The target was a bacterial tRNA/rRNA methyltransferase SpoU type domain-containing protein.

Target sequence: MKKLSHSQIVTRQKANMKEPRLSFCVVLNNIRSLFNVGSIFRTADGAGIEKIWLCGITGYPPAADIAKTALGAQERVPWEYTASALDVIRKLKKKGYQIVALEQTTKSIPHHEFRPRNKVCLVIGHEITGVHDDVVDLCDAAIEIEMMGVKNSLNVAVAFGIAAYHIRHCLLKI

Starting nanobody, numbered sequentially along the chain: QVQLVESGGGLVQAGGSLRLSCAASGSIASAQFAGWYRQAPGKQRELVAAIDSGGRIYYADSVKGRFTLSRDNAKNTVYLQMNSLKPEDTAVYYCNVFLYDDYWGQGTQVTVSS

This is the structural model for those sequences.
Amino acid sequence: MKKLSHSQIVTRQKANMKEPRLSFCVVLNNIRSLFNVGSIFRTADGAGIEKIWLCGITGYPPAADIAKTALGAQERVPWEYTASALDVIRKLKKKGYQIVALEQTTKSIPHHEFRPRNKVCLVIGHEITGVHDDVVDLCDAAIEIEMMGVKNSLNVAVAFGIAAYHIRHCLLKI
Amino acid sequence: QVQLVESGGGLVQAGGSLRLSCAASGSIASAQFAGWYRQAPGKQRELVAAIDSGGRIYYADSVKGRFTLSRDNAKNTVYLQMNSLKPEDTAVYYCNVFLYDDYWGQGTQVTVSS
């Protein structure tokens, strides 16, 4: 096997960009680290996320620390800031979006067992306190990344990437 | 290392007021965030109010209009003025300062009786 050249990769990406748009957005509620926000932008561009909602204390472009990890994705992925994640979630529910928390709850399931409906909003919470209970209460489902070692959680941007690409894969089959 | 000392907690009747103070052992002027979290029995710790390095203040919806966060950089102190207290505000209140790492106080109990 041989590595693809840069031009070969770009050609494949152009073909991928012809695929139908996915109804898949993400809410970032109270993400403190601008580096994590930027990493999420870059991952969201790769996963074909239609929009990022930046809520609460979450920082938003322009910001140097976002740009350092987003590497231009912050200029390509649609986003909007709003103070209230609850208001965004209520609006998305009225539009038919399934609201899915990335959180360990009494009803959460492993991420790989989750099967989304045709419109999905993934909710990501605070690096320490997670997704607040009032937000979880509005969610239709909760998914978690199973932890097999001594650590009980992953970096929020890493966890987002795992969940987002699973959801993307499922939505492409619909 | 930053040490945080909370004060001002206690027992108060519903509708009353308390002022929490958090004195830091070092400068908090460059902290990315400084503020207050709370944890009621059987619940997860939640963000109450935070101020960022640029002076933007965030409040949880449940306290908006009733609580006021302020910061005195000269005294390295963060204040939470809590008015119109409700029994639902009963919790241990923790000061937090985020300076690349998290620094936490030991917590101060606030109890609001009906």

All structures and outcomes here were computed rather than measured, with changes in binding judged by how a structure prediction model scored each variant's interface.

## Mutant 1

Gly54→Phe, in the binder's CDR2, was inferior to the starting design by the score. Neither version docked convincingly, so no contacts could explain why the added ring did worse.

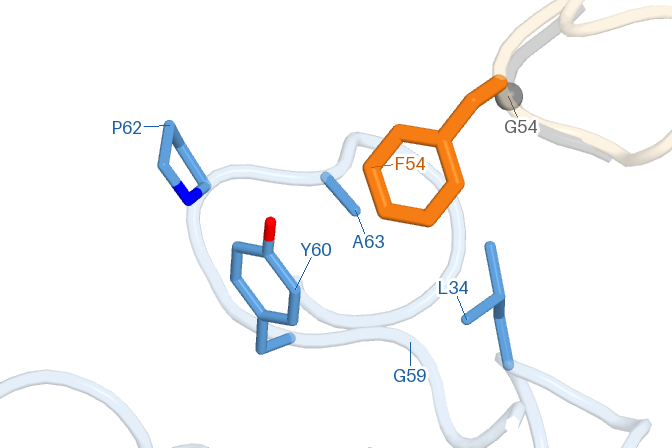
Gly54→Phe near target Leu34, Gly59 and Tyr60, with the old binder overlaid on the new pose (old side chain gray, new one orange, target residues blue). Only one of the repeated predictions is pictured each time, with dashes for its possible hydrogen bonds; the text counts only contacts that most of the models share.

## Mutant 2

Phe98→Gln, in CDR3, also scored as inferior. A polar amide replaced an aromatic ring, but with both poses uncertain, the cause was unclear.

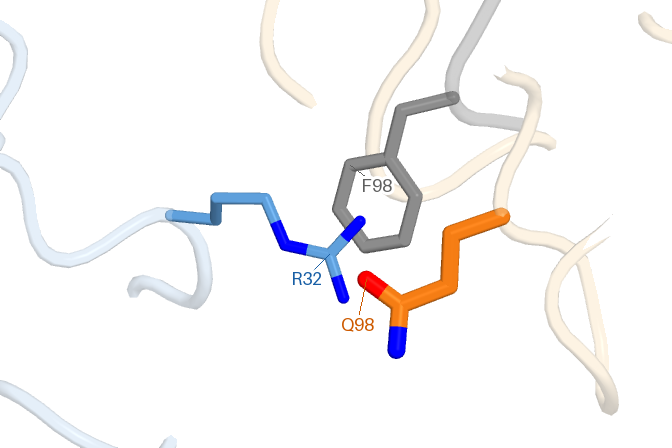
Phe98→Gln beside target Arg32.

## Mutant 3

Phe33→Tyr in CDR1 together with Tyr58→Arg in CDR2 gave an inferior score. The pair added a hydroxyl and a positive charge without producing a reliable pose, and neither mutation could be blamed individually.

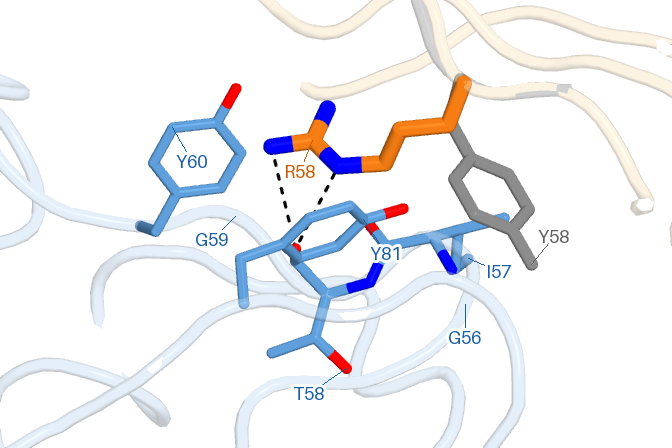
Tyr58→Arg near target Gly56, Ile57 and Tyr81, with the old binder overlaid on the new pose.

## Mutant 4

With Tyr58→Glu alone, the design was again inferior by the score. A negative charge here left the docking unresolved, and the starting design remained the running best.

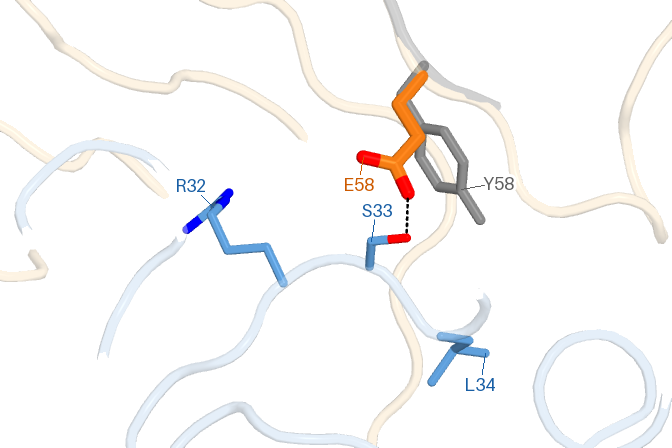
Tyr58→Glu near target Arg32, Ser33 and Leu34, with the old binder overlaid on the new pose.

## Mutant 5

Gly54→Tyr plus Phe98→Leu scored about level with the running best. Unlike the start, this mutant had a definable pose. Tyr54 lay against target Gly59 and Tyr60 and hydrogen-bonded to the latter's backbone, while Leu98 rested on target Arg32 and Ser33. These contacts brought no clear gain, and the pair was not kept.

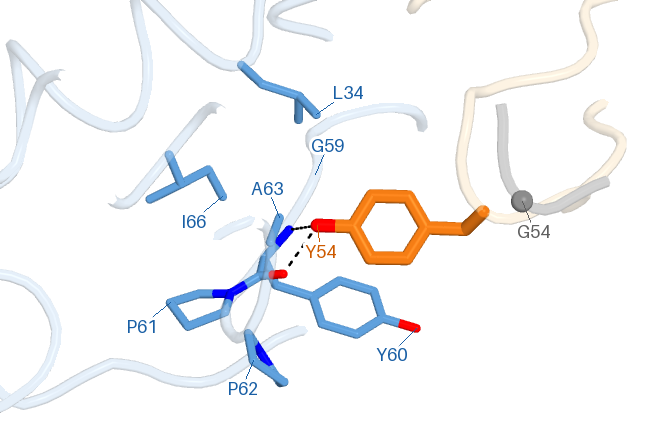
Gly54→Tyr near target Gly59, Tyr60 and Pro62, with the old binder overlaid on the new pose.

## Mutant 6

Gly54→Phe combined with Arg56→Asn, both in CDR2, was superior by the score and became the running best. The nanobody now had a pose, yet neither new residue touched the target consistently, so their contacts did not explain the gain. Since Phe54 alone had done worse than the start, replacing the long, charged arginine evidently helped on that background. Whether Asn56 needed Phe54 went untested.

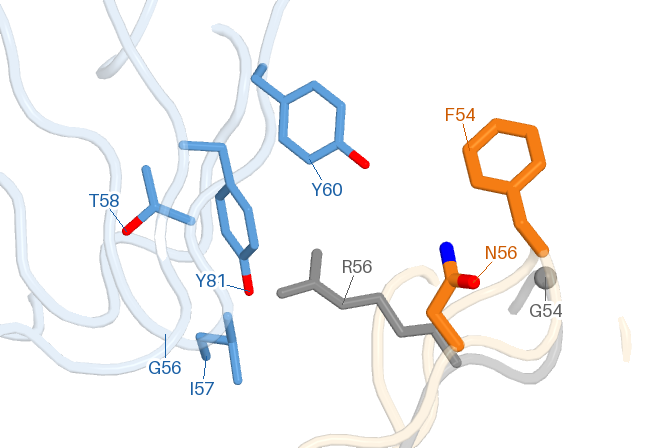
Arg56→Asn and Gly54→Phe near target Ile57, Tyr60 and Tyr81.

## Mutant 7

Phe33→Ile with the CDR3 mutation Asp102→Tyr was far inferior by the score. In the running best, Phe33 sat against target Arg32 and Ile57, and Asp102 formed a salt bridge with the same arginine. The mutant could no longer be placed reliably. Losing the charge pair was a plausible cause, although the branched isoleucine may also have fitted poorly.

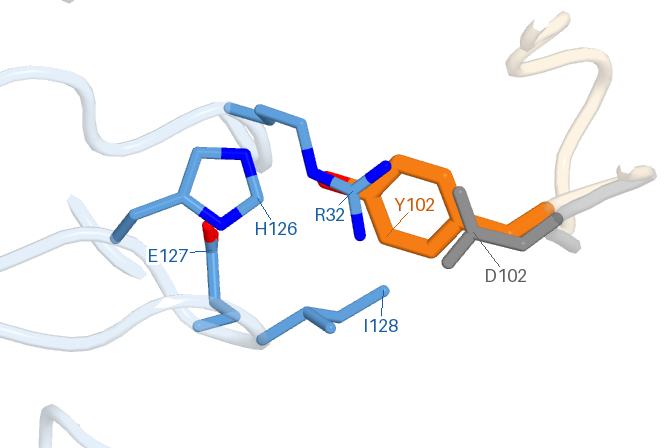
Asp102→Tyr near target Arg32, His126 and Ile128, with the mutant overlaid on the earlier pose.

## Mutant 8

Tyr100→Gly, in CDR3, left the score essentially unchanged. The tyrosine had only grazed target Phe35 and Asp65, and glycine made no lasting contact. The ring apparently contributed little at this stage, but with nothing gained, Tyr100 stayed.

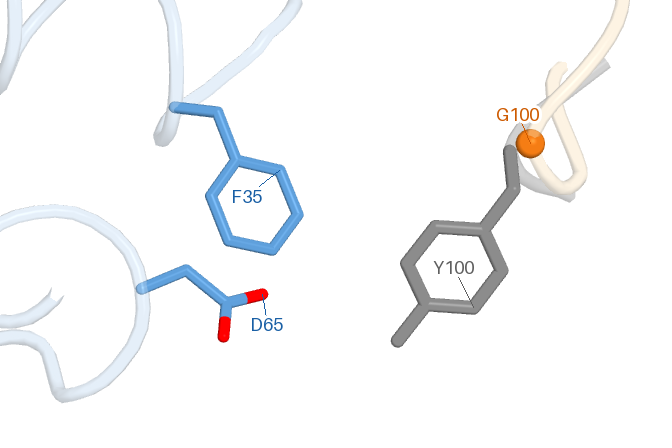
Tyr100→Gly near target Phe35 and Asp65.

## Mutant 9

Asn96→Thr, at the base of CDR3, proved far inferior by the score. Asn96 had merely brushed target Arg32, too little contact to explain why the docking became uncertain. The asparagine may have supported the loop's shape in a way that β-branched threonine could not.

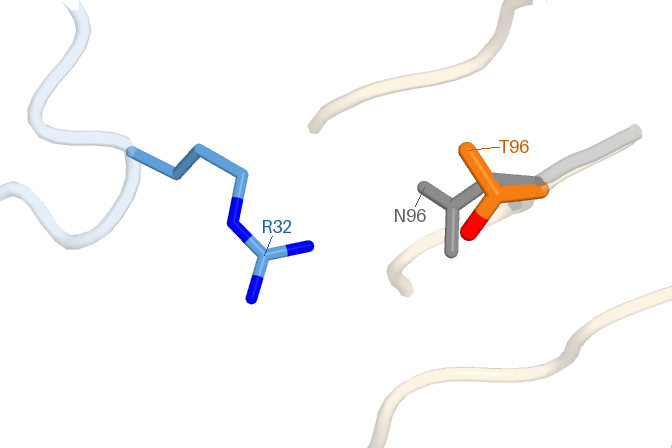
Asn96→Thr near target Arg32, with the mutant overlaid on the earlier pose.

## Mutant 10

Pairing Tyr58→Val with Phe98→Trp made the design far inferior by the score. Tyr58 had covered target Gly56 and Ile57, and Phe98 had leaned on target Arg32, but the mutant had no dependable pose. Valine might have been too short, tryptophan too bulky, or both.

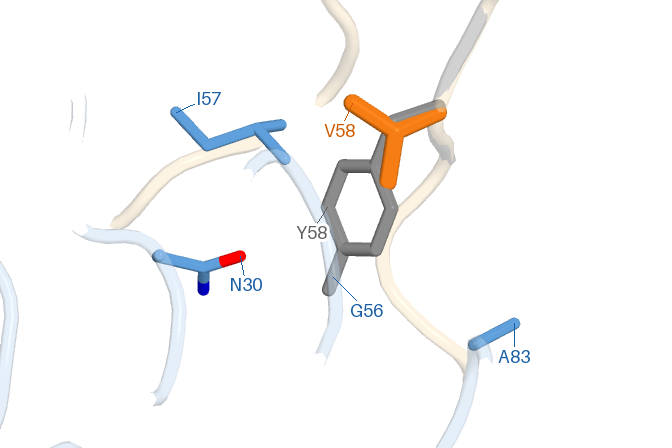
Tyr58→Val near target Asn30, Gly56 and Ile57, with the mutant overlaid on the earlier pose.

## Mutant 11

The score put Phe98→Gly far below the running best. Removing the ring that lay against target Arg32 left the binding mode undefined. A phenyl ring can pack along an arginine's hydrocarbon stem or stack with its charged end. Glycine offers neither option and may also have loosened CDR3.

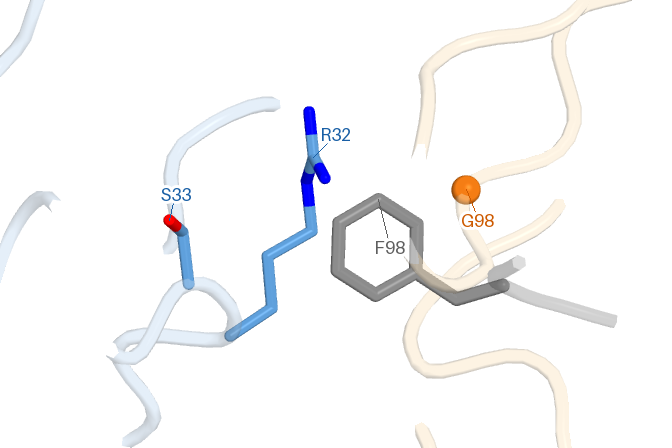
Phe98→Gly beside target Arg32 and Ser33.

## Mutant 12

Phe33→Asn was far superior by the score and was carried forward. Asn33 touched target Arg32 and Ile57 just as the phenylalanine had, but its surroundings shifted. The binder's Ala50 and Asp52 gained contact with target Ile57, while framework Leu47 moved from that residue to target Asn30.

The compact, polar side chain probably let CDR2 settle closer to the target. Isoleucine is also smaller than phenylalanine, but it had been tried only alongside Asp102→Tyr, so the roles of size and polarity could not be separated.

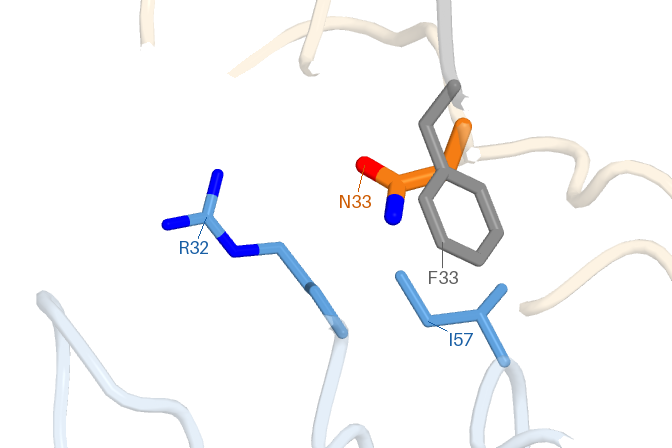
Phe33→Asn beside target Arg32 and Ile57.

## Mutant 13

Phe98→Glu together with Asp102→Trp came out far inferior by the score. Phe98 had been resting on target Arg32 and Ser33, with Asp102 salt-bridged to that arginine, and without them no trustworthy pose emerged. An acid at position 98 evidently could not make up for losing both the ring and the original charge pair.

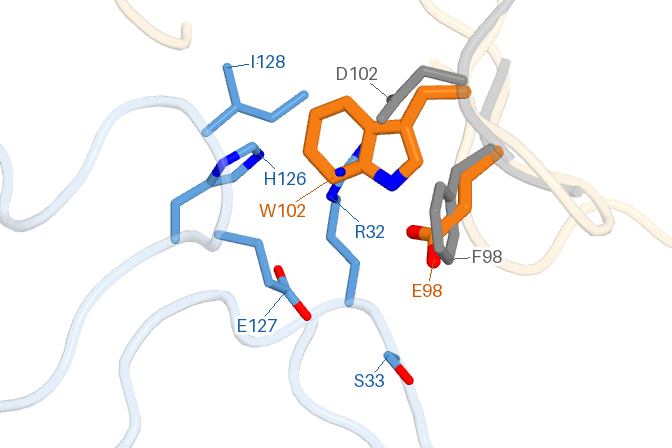
Asp102→Trp and Phe98→Glu near target Arg32, Ser33 and Ile128, with the mutant overlaid on the earlier pose.

## Mutant 14

Tyr100→Trp was far inferior by the score. By now Tyr100 had become more engaged, lying against target Phe35 and hydrogen-bonding to target Asp65. With tryptophan, the docking turned unreliable. Because glycine had been tolerated earlier, crowding by the larger ring seemed a likely reason, though the lost hydrogen bond may have mattered on this newer background.

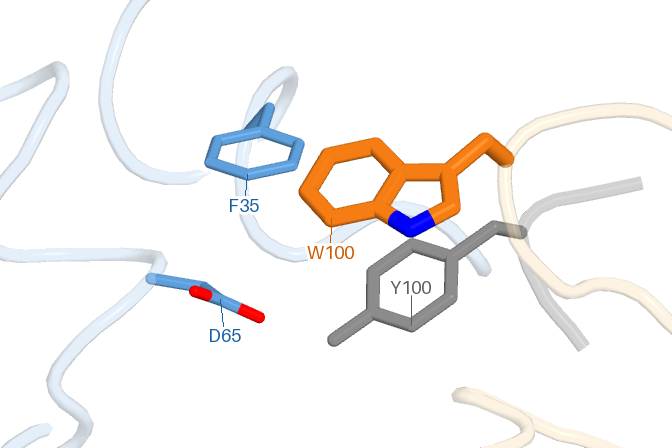
Tyr100→Trp beside target Phe35 and Asp65.

## Mutant 15

Asn56→Glu plus Asn96→Asp yielded a far inferior score. In the running best, Asn56 hydrogen-bonded to target Tyr60 and touched target Tyr81, while Asn96 still only skimmed target Arg32. The doubly acidic mutant had no convincing pose. Either mutation could have been responsible, as a long, charged residue at 56 and a replacement at 96 had each fared poorly before.

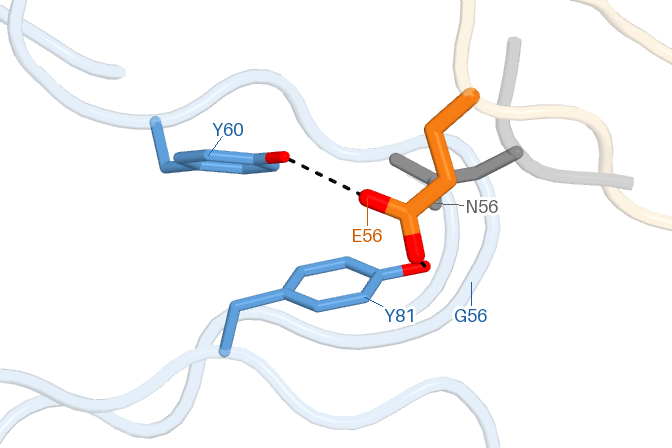
Asn56→Glu near target Gly56, Tyr60 and Tyr81.

## Mutant 16

Asp52→Asn, in CDR2, was far superior by the score and became the running best. Asn52 kept the aspartate's contact with target Ile57 and added a hydrogen bond to its backbone. The binder's Gln32 also engaged, touching target Leu34 and hydrogen-bonding to both that residue's backbone and target Asp65.

The two side chains are nearly the same size, so the gain probably came from chemistry. An amide can donate a hydrogen bond, which a carboxylate cannot, and it avoids pressing a charge against hydrophobic isoleucine.

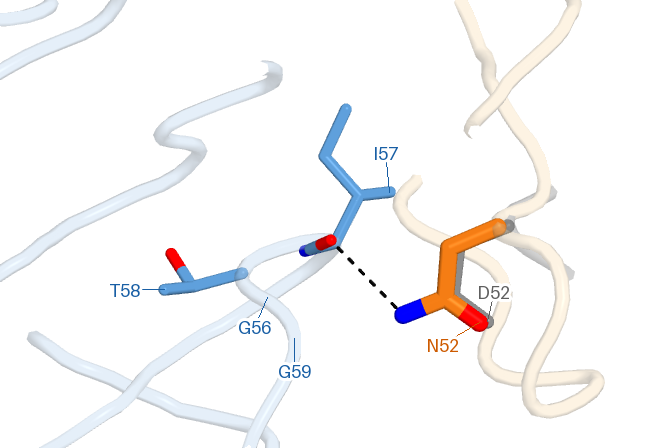
Asp52→Asn beside target Gly56, Ile57, Thr58 and Gly59.

## The resulting design

Mutant 16 was the overall best, carrying Phe33→Asn, Asp52→Asn, Gly54→Phe and Arg56→Asn. It was far superior to the start by the score, and its interface was predicted with confidence.

Final sequence: QVQLVESGGGLVQAGGSLRLSCAASGSIASAQNAGWYRQAPGKQRELVAAINSFGNIYYADSVKGRFTLSRDNAKNTVYLQMNSLKPEDTAVYYCNVFLYDDYWGQGTQVTVSS

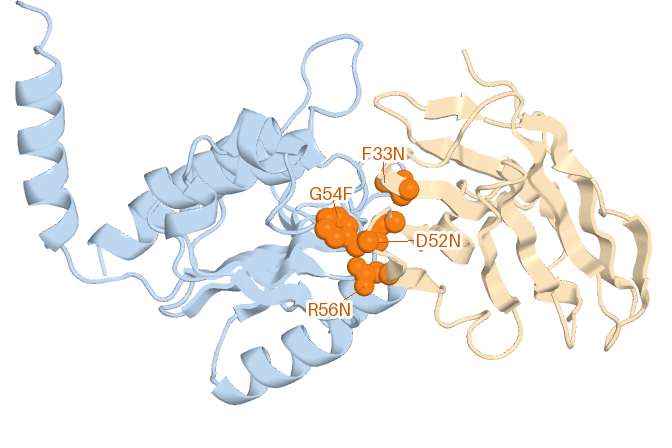
The whole final complex, with the target pale blue, the binder pale orange and the side chains that differ from the start shown as orange spheres.

## What the target wants

The predictions favored a binder built around two target loop residues, Arg32 and Ile57. At Arg32, they favored an aromatic ring at binder position 98 and an acid at 102 for the salt bridge, although Asp102 was never changed alone. The largest gains came from small, neutral amides. Binder Asn33 touched both target residues and finally hydrogen-bonded to the Arg32 backbone, while Asn52 bonded to the Ile57 backbone, with Ala50 alongside.

Further out, the modelled interface used a ring at binder 54 against target Gly59 and Tyr60, and another small amide at 56 against target Tyr60 and Tyr81. Binder Gln32 and Tyr100 both hydrogen-bonded to target Asp65, and Tyr58 rested on target Asn30. In the framework, Leu47 also met target Asn30, Tyr37 contacted target His126 and Thr129, and Trp104 touched target Ile128. Binder Asp61 remained near target Asp134, a possible repulsion that was never tested.

The predictions disfavored phenylalanine at binder 33, aspartate at 52, threonine at 96, glycine or glutamine at 98 and tryptophan at 100. Less cleanly, they argued against long, charged residues at 56 and against replacing Tyr58 or Asp102. Overall, they favored keeping the ring and acid around target Arg32 while presenting compact, uncharged hydrogen-bonding groups to the target loop running from Ile57 to Tyr60.